Biochemist: The target is Cmr5, a CRISPR type III-B/RAMP module-associated protein from Oscillochloridaceae, with this sequence: MSIGLQIARAVAKELDHDDVYARAQTLGNQAVRLKPAQISGLESIANGSRKVSDVLNYVKLRTARHKEWQADQLGANLLHEIEQQLRRQCDGICSELAPQLSQNEERQRAYIRQDIYMRLIRGFVAQVAAQYAYAKMLQERKAKDGAQPD

The starting design is a minibinder of 66 residues: SDAFDEEEDEFDLRRFSRQFSALVEIIRHHAASGGDDDDEDFRRAFRAQRRLLIDALVVFLDRRFS

Backbone model:
């Protein structure tokens, strides 16, 4: 099995743990105040960037400028997930794959670590965005059905 | 195969089943609301959840065929 396939499987396994999935759902629900373009912007920076700092800076700027990113601690919670939880998961994957990675130059190992970290971020953001879209759909259905409080 | 292989298979199937059930739930809610093809909220939810289901399937198939 190639190292690329081992990385893809390890990332998927980490993102599908019940606690990780539940945290993505919580963040997606907290993000329901965002307009669709704002959640798409987060997805775009995660998918288009090779650097973790680009995603972190995007979230920091949005949180500093926009109240809907501050509500329910959305921005702060996203930063915490990326900087702490996903970083630890990245380090865990790198530790598990260390025998396979010992054959690589230090620069190559650093590139692989950054790739694993970005794959975790992209996958986690995709889970957040899916829950956002589901929560938004339910919110809009409820508004159409009732027009008034239940 | 051994107990470890059985646990990995059960984990993979549970992961796939989770994403499939979520997609079915989106479809069920859409049908209950009249099934309008032009419902942008439904289309967004469907596409986002379909992406997660496909990702889970690809990883599962890659394990089986690598």
């Amino acid at each position: 099995m190639s190292i690329g396939l081992q990385i893809a499987r390890a990332v998927a396994k980490e993102l599908d743990h019940d606690d990780v999935y539940a945290r993505a759902q919580t963040l997606g629900n907290q993000a329901v105040r965002l307009k669709p373009a704002q959640i798409s912007g987060l997805e775009s920076i995660a998918n288009g960037s090779r650097k973790v700092s680009d995603v972190l800076n995007y979230v920091k700027l949005r949180t500093a400028r926009h109240k809907e990113w501050q509500a329910d601690q959305l921005g702060a919670n996203l930063l915490h997930e990326i900087e702490q939880q996903l970083r630890r998961q990245c380090d865990g994957i790198c530790s598990e794959l260390a025998p396979q990675l010992s054959q690589n130059e230090e620069r190559q190992r650093a590139y692989i670590r950054q790739d694993i970290y970005m794959r975790l971020i992209r996958g986690f953001v995709a889970q957040v965005a899916a829950q956002y879209a589901y929560a938004k759909m339910l919110q809009e259905r409820k508004a159409k059905d009732g027009a008034q409080p239940d | 195969s051994d107990a470890f292989d059985e646990e990995e298979d059960e984990f993979d199937l549970r992961r796939f089943s989770r994403q499939f059930s979520a997609l079915v739930e989106i479809i069920r809610h859409h049908a209950a609301s009249g099934g309008d093809d032009d419902d942008e909220d439904f289309r967004r939810a469907f596409r986002a959840q379909r992406r997660l289901l496909i990702d889970a399937l690809v990883v599962f198939l890659d394990r089986r065929f690598s």

Where does it sit?

Structural biologist: Its two helices lie across a mostly helical site. The target offers a charged stretch with R9, K13, D16 and D18, small alanines at 126, 130 and 133, and the larger Y134, M137 and L138, flanked by E140 and R141. Every structure and outcome here is a prediction, with no binding measurements behind it.

Biochemist: What happens with E8->D, D41->F and R63->T together?

Structural biologist: The design ranks higher and becomes the parent, on which further swaps are made. In helix 2, the binder's D41 lies against the target's M137 and uncomfortably near the like-charged E140. F41 drops that charge and covers K136 as well as both of those. T63 keeps touching the target's R9 without the repulsion of R63. In helix 1, shortening E8 to D moves its salt bridge from the target's K13 to R9. Relieving charge clashes plausibly helps, but no single swap can take the credit.

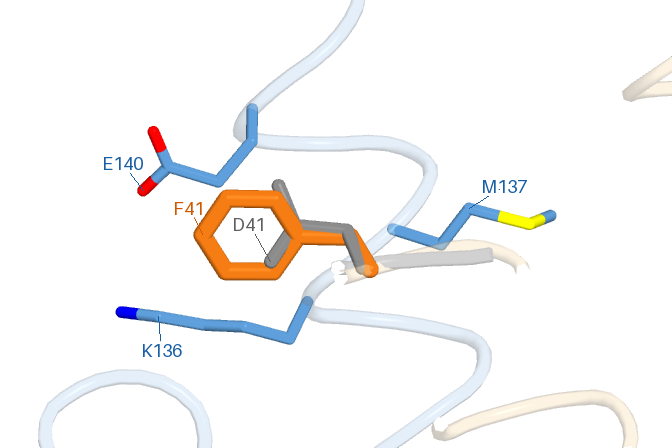
D41->F beside the target's K136, M137 and E140, with the old side chain gray, the new one orange and target residues blue. Dashes in these pictures mark polar contacts in a single prediction; the discussion ignores those that don't recur across predictions.

Biochemist: How does L52->H do on that parent?

Structural biologist: It ranks far lower, with no reliable binding pose predicted. The parent's L52, in helix 2, rests on the target's A126, Q127 and A130. Alanines offer a small nonpolar surface, which probably suits leucine better than a flat, polar imidazole.

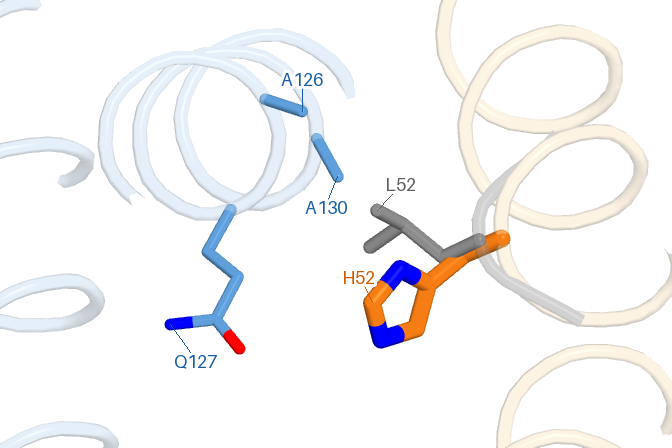
L52->H laid onto the parent's pose, with the target's A126, Q127 and A130.

Biochemist: And D39->A?

Structural biologist: Far lower too, and the binder has no dependable placement. D39 is in the binder's loop and only grazes the target's R141, so its contacts don't explain a drop this large. Its charge or its influence on the loop's shape might matter.

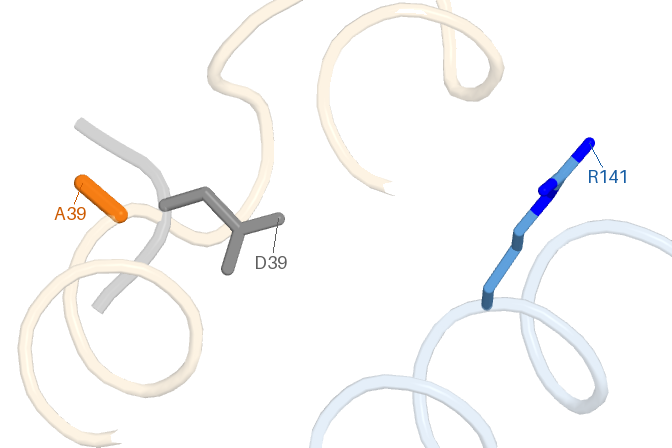
D39->A near the target's R141.

Biochemist: What about R14->L?

Structural biologist: That design ranks far below the parent. In the parent, R14 reaches from helix 1 to form salt bridges with the target's D16 and D18. Leucine cannot pair with carboxylates, which may be why the prediction no longer settles on a pose.

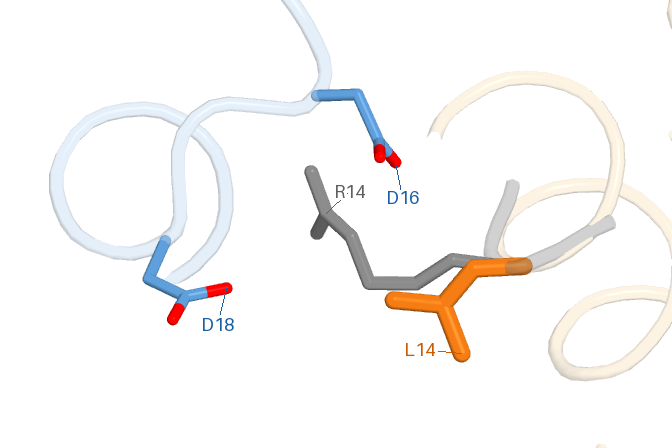
R14->L overlaid on the parent's pose, facing the target's D16 and D18.

Biochemist: Does F42->M change anything?

Structural biologist: Yes, it ranks much lower, and the docking becomes uncertain. F42, in helix 2, leans on the target's M137. Methionine is also hydrophobic, so the inference is that shape matters here: a flexible chain may not replace a broad, rigid ring.

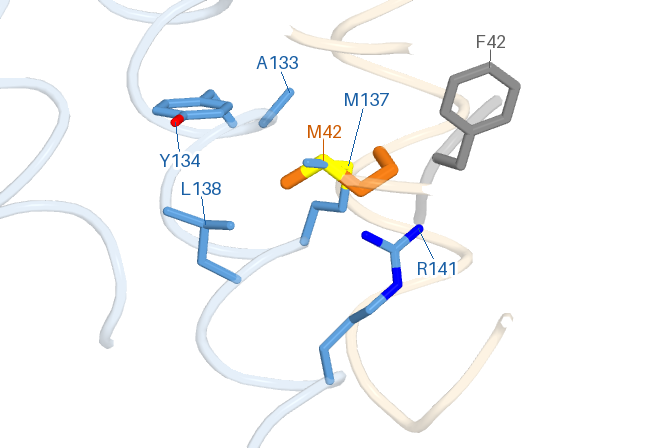
F42->M set on the parent's pose, near the target's A133, Y134, M137, L138 and R141.

Biochemist: Where does R15->F land?

Structural biologist: Far lower, without a trustworthy pose. The parent's R15, in helix 1, lies along the target's A12 and D16. Arginine offers a slender nonpolar stem and a positive tip near that aspartate, and a bulky neutral ring probably fits the spot poorly.

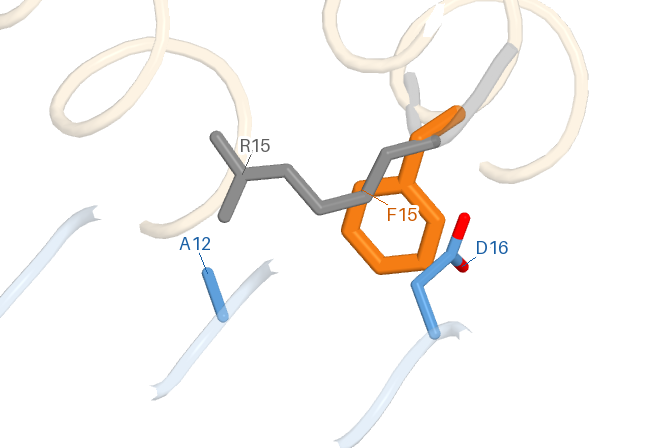
R15->F placed on the parent's pose, beside the target's A12 and D16.

Biochemist: What does D9->L do?

Structural biologist: It ranks higher, so L9 is carried forward in the new parent. Neither residue at this helix 1 position keeps in contact with the target, so the interface offers no explanation. Leucine favors helices more than aspartate does and thins out a very acidic stretch of the binder, but a benefit from either is conjecture.

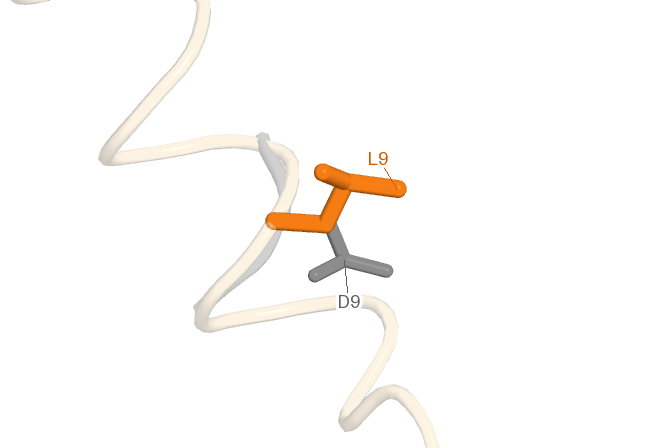
D9->L, with no target residue close enough to be drawn.

Biochemist: Suppose R15->M, R51->E and L52->Y come together.

Structural biologist: The combination ranks far lower and yields no convincing pose. M15 removes the positive charge beside the target's D16. R51, in helix 2, only brushes the target's E43, but E51 would bring an acid toward an acid. Y52 puts a large ring where leucine meets the target's A126, Q127 and A130. Positions 15 and 52 have each proved sensitive alone, yet the blame here can't be divided.

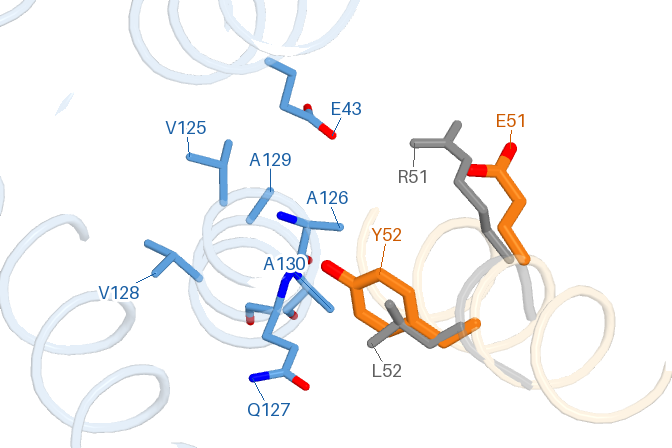
L52->Y and R51->E laid onto the parent's pose, with the target's E43 and V125 through A130.

Biochemist: And R15->S with F41->W and R44->V?

Structural biologist: This also ranks far lower, with the binder's position unresolved. Serine has little of R15's reach along the target's A12 and D16. Tryptophan needs more room than F41 takes over the target's K136, M137 and E140. Valine is shorter than R44, which touches the target's P36 from helix 2, and is a poorer helix former. Any of these could contribute.

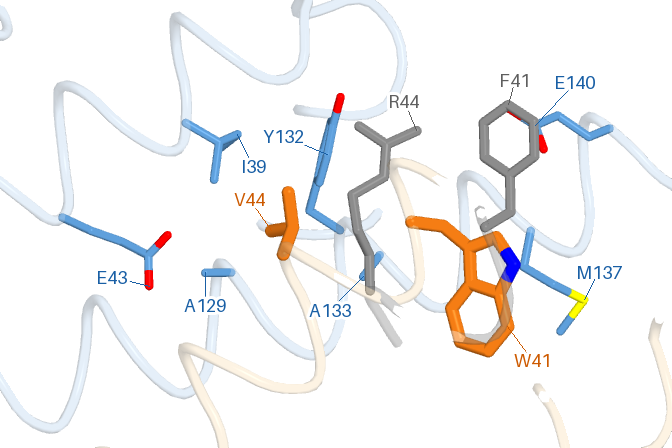
F41->W and R44->V, with the target's I39, E43, A129, Y132, A133, M137 and E140.

Biochemist: How does V59->L fare?

Structural biologist: It ranks far higher and takes over as the parent. V59, late in helix 2, touches only the target's R9, while L59 reaches A8 as well. The longer side chain probably fills the space against that target helix better, and leucine is more at home in a helix. Elsewhere, the binder's Q19 gains a hydrogen bond to the target's Q127 and its L52 loses contact with A130, suggesting a small shift in seating.

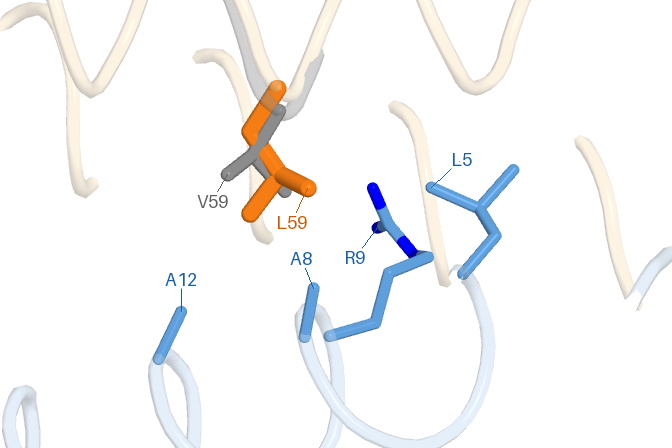
V59->L against the target's L5, A8, R9 and A12.

Biochemist: What comes of R18->D?

Structural biologist: A design that ranks far lower and has no credible pose. The binder's R18, in helix 1, makes salt bridges with the target's D16 and D18, hydrogen-bonds to the backbone of D16 and lies against Y21. Aspartate is too short to do that work and would likely be repelled by the acidic patch.

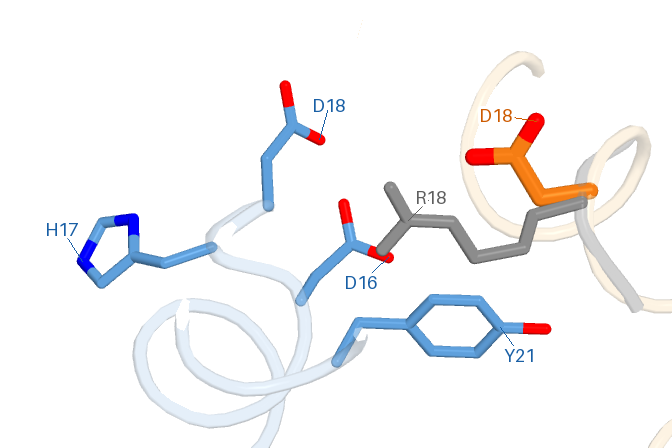
R18->D overlaid on the parent's pose, with the target's D16, H17, D18 and Y21.

Biochemist: And D12->A?

Structural biologist: It ranks lower. The parent's D12, in helix 1, forms a salt bridge with the target's R9, whereas alanine makes no lasting contact. The binder's T63 also loses its hydrogen bond and packing with R9, and its Q19 loses the bond to the target's Q127. The aspartate may hold R9 in place for other partners.

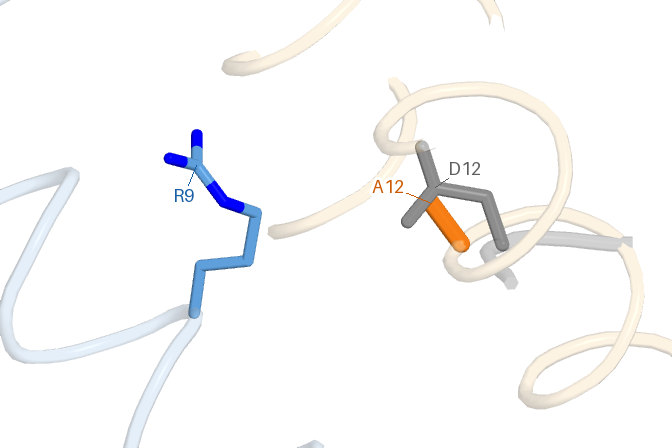
D12->A near the target's R9.

Biochemist: What is the effect of I26->V?

Structural biologist: It ranks about level with the parent, which stays. Both residues sit against the target's Y134 and M137 from helix 1, so the smaller branched side chain seems sufficient. The binder's E25 loses its hydrogen bond to Y134 at no evident cost.

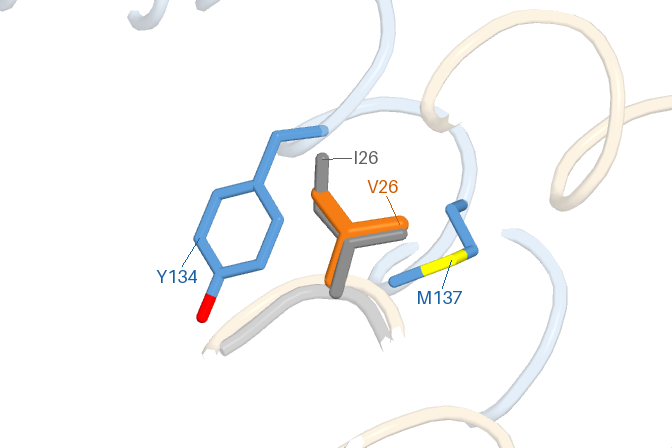
I26->V against the target's Y134 and M137.

Biochemist: What if I26->V comes with H30->N and R43->Q?

Structural biologist: The ranking is again essentially unchanged, and none is kept. V26 still meets the target's Y134 and M137. In helix 1, N30 hydrogen-bonds to the target's R141 where H30 has no steady partner, and the binder's D39 gains a salt bridge to that same arginine. Position 43, in helix 2, makes no regular contact either way. Extra polar contacts need not help, perhaps because water already satisfies such groups.

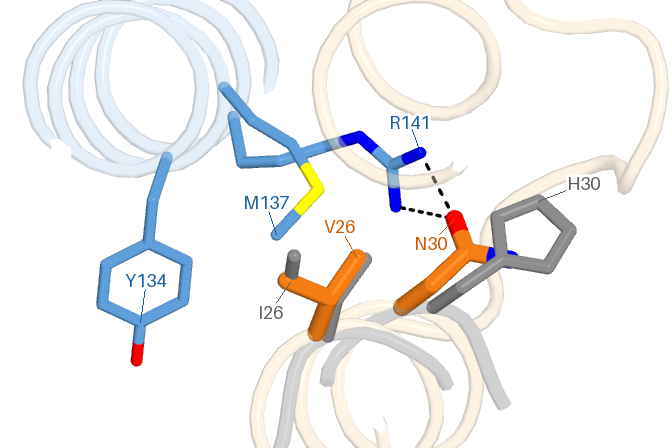
I26->V and H30->N, with the target's Y134, M137 and R141.

Biochemist: How about S33->T?

Structural biologist: It ranks alongside the parent, so serine stays. Both side chains touch the target's R141 from helix 1, and the threonine design adds a backbone hydrogen bond with it. Either small hydroxyl-bearing residue appears to suit this edge.

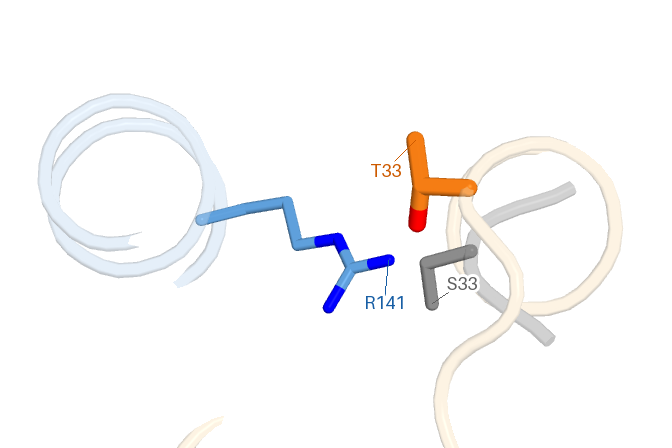
S33->T beside the target's R141.

Biochemist: What does F4->Q give?

Structural biologist: Roughly the same rank, and it isn't adopted. F4, near the start of helix 1, has no consistent target contact, and glutamine only skims the target's K13. The position seems peripheral.

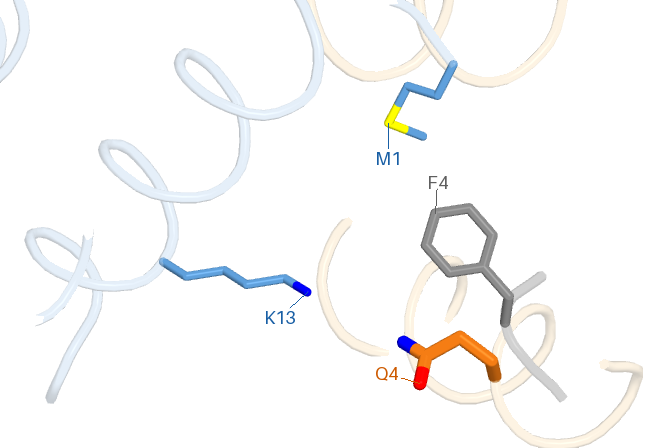
F4->Q near the target's M1 and K13.

Biochemist: And E25->I?

Structural biologist: That ranks far lower, leaving no well-defined pose. E25, in helix 1, lies against the target's Y134 and hydrogen-bonds to it. Since I26->V loses that bond without penalty, the bond alone is an unlikely explanation. The lost charge or isoleucine's branched shape may matter more.

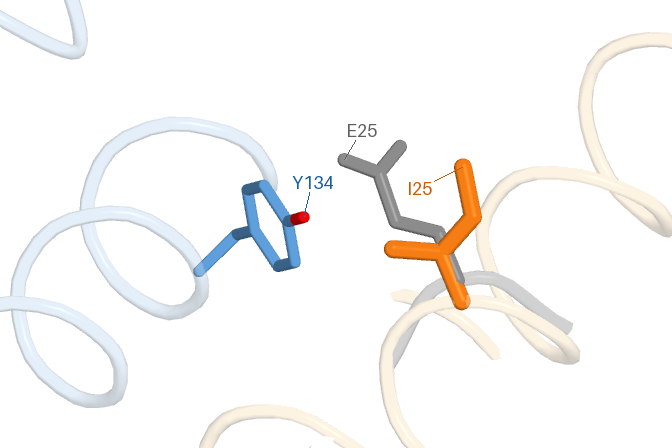
E25->I beside the target's Y134.

Biochemist: Which design is best overall?

Structural biologist: The one carrying E8->D, D9->L, D41->F, V59->L and R63->T. It ranks far higher than the start, and its interface is confidently predicted. Its sequence is: SDAFDEEDLEFDLRRFSRQFSALVEIIRHHAASGGDDDDEFFRRAFRAQRRLLIDALVLFLDTRFS

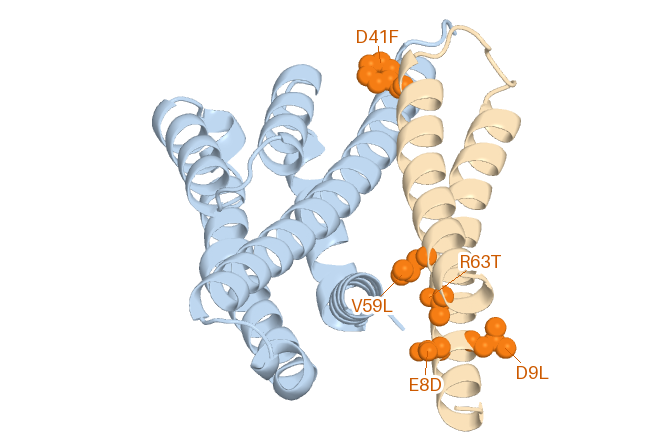
The whole final complex, with the target pale blue, the binder pale orange and side chains that differ from the start as orange spheres.

Biochemist: So what does this target want from a binder?

Structural biologist: The predictions favor matched charges along helix 1: arginines at binder positions 14, 15 and 18 by the target's D16 and D18, and aspartate at 12 facing its R9. They favor well-fitted hydrophobic residues along helix 2: F42 on the target's M137, L52 on A126 and Q127, and L59 on A8 and R9. The binder's D8, F41 and T63 are supported as a group, with F41 and T63 avoiding like charges beside the target's E140 and R9.

They also favor keeping the binder's E25 against the target's Y134, along with D39 and L9, whose effects the contacts leave unexplained. Position 26 accepts isoleucine or valine, 33 serine or threonine, and 4 phenylalanine or glutamine. The swaps to avoid are those that remove or reverse the positive charge facing the acidic patch, put histidine at 52, or trade the ring at 42 for methionine.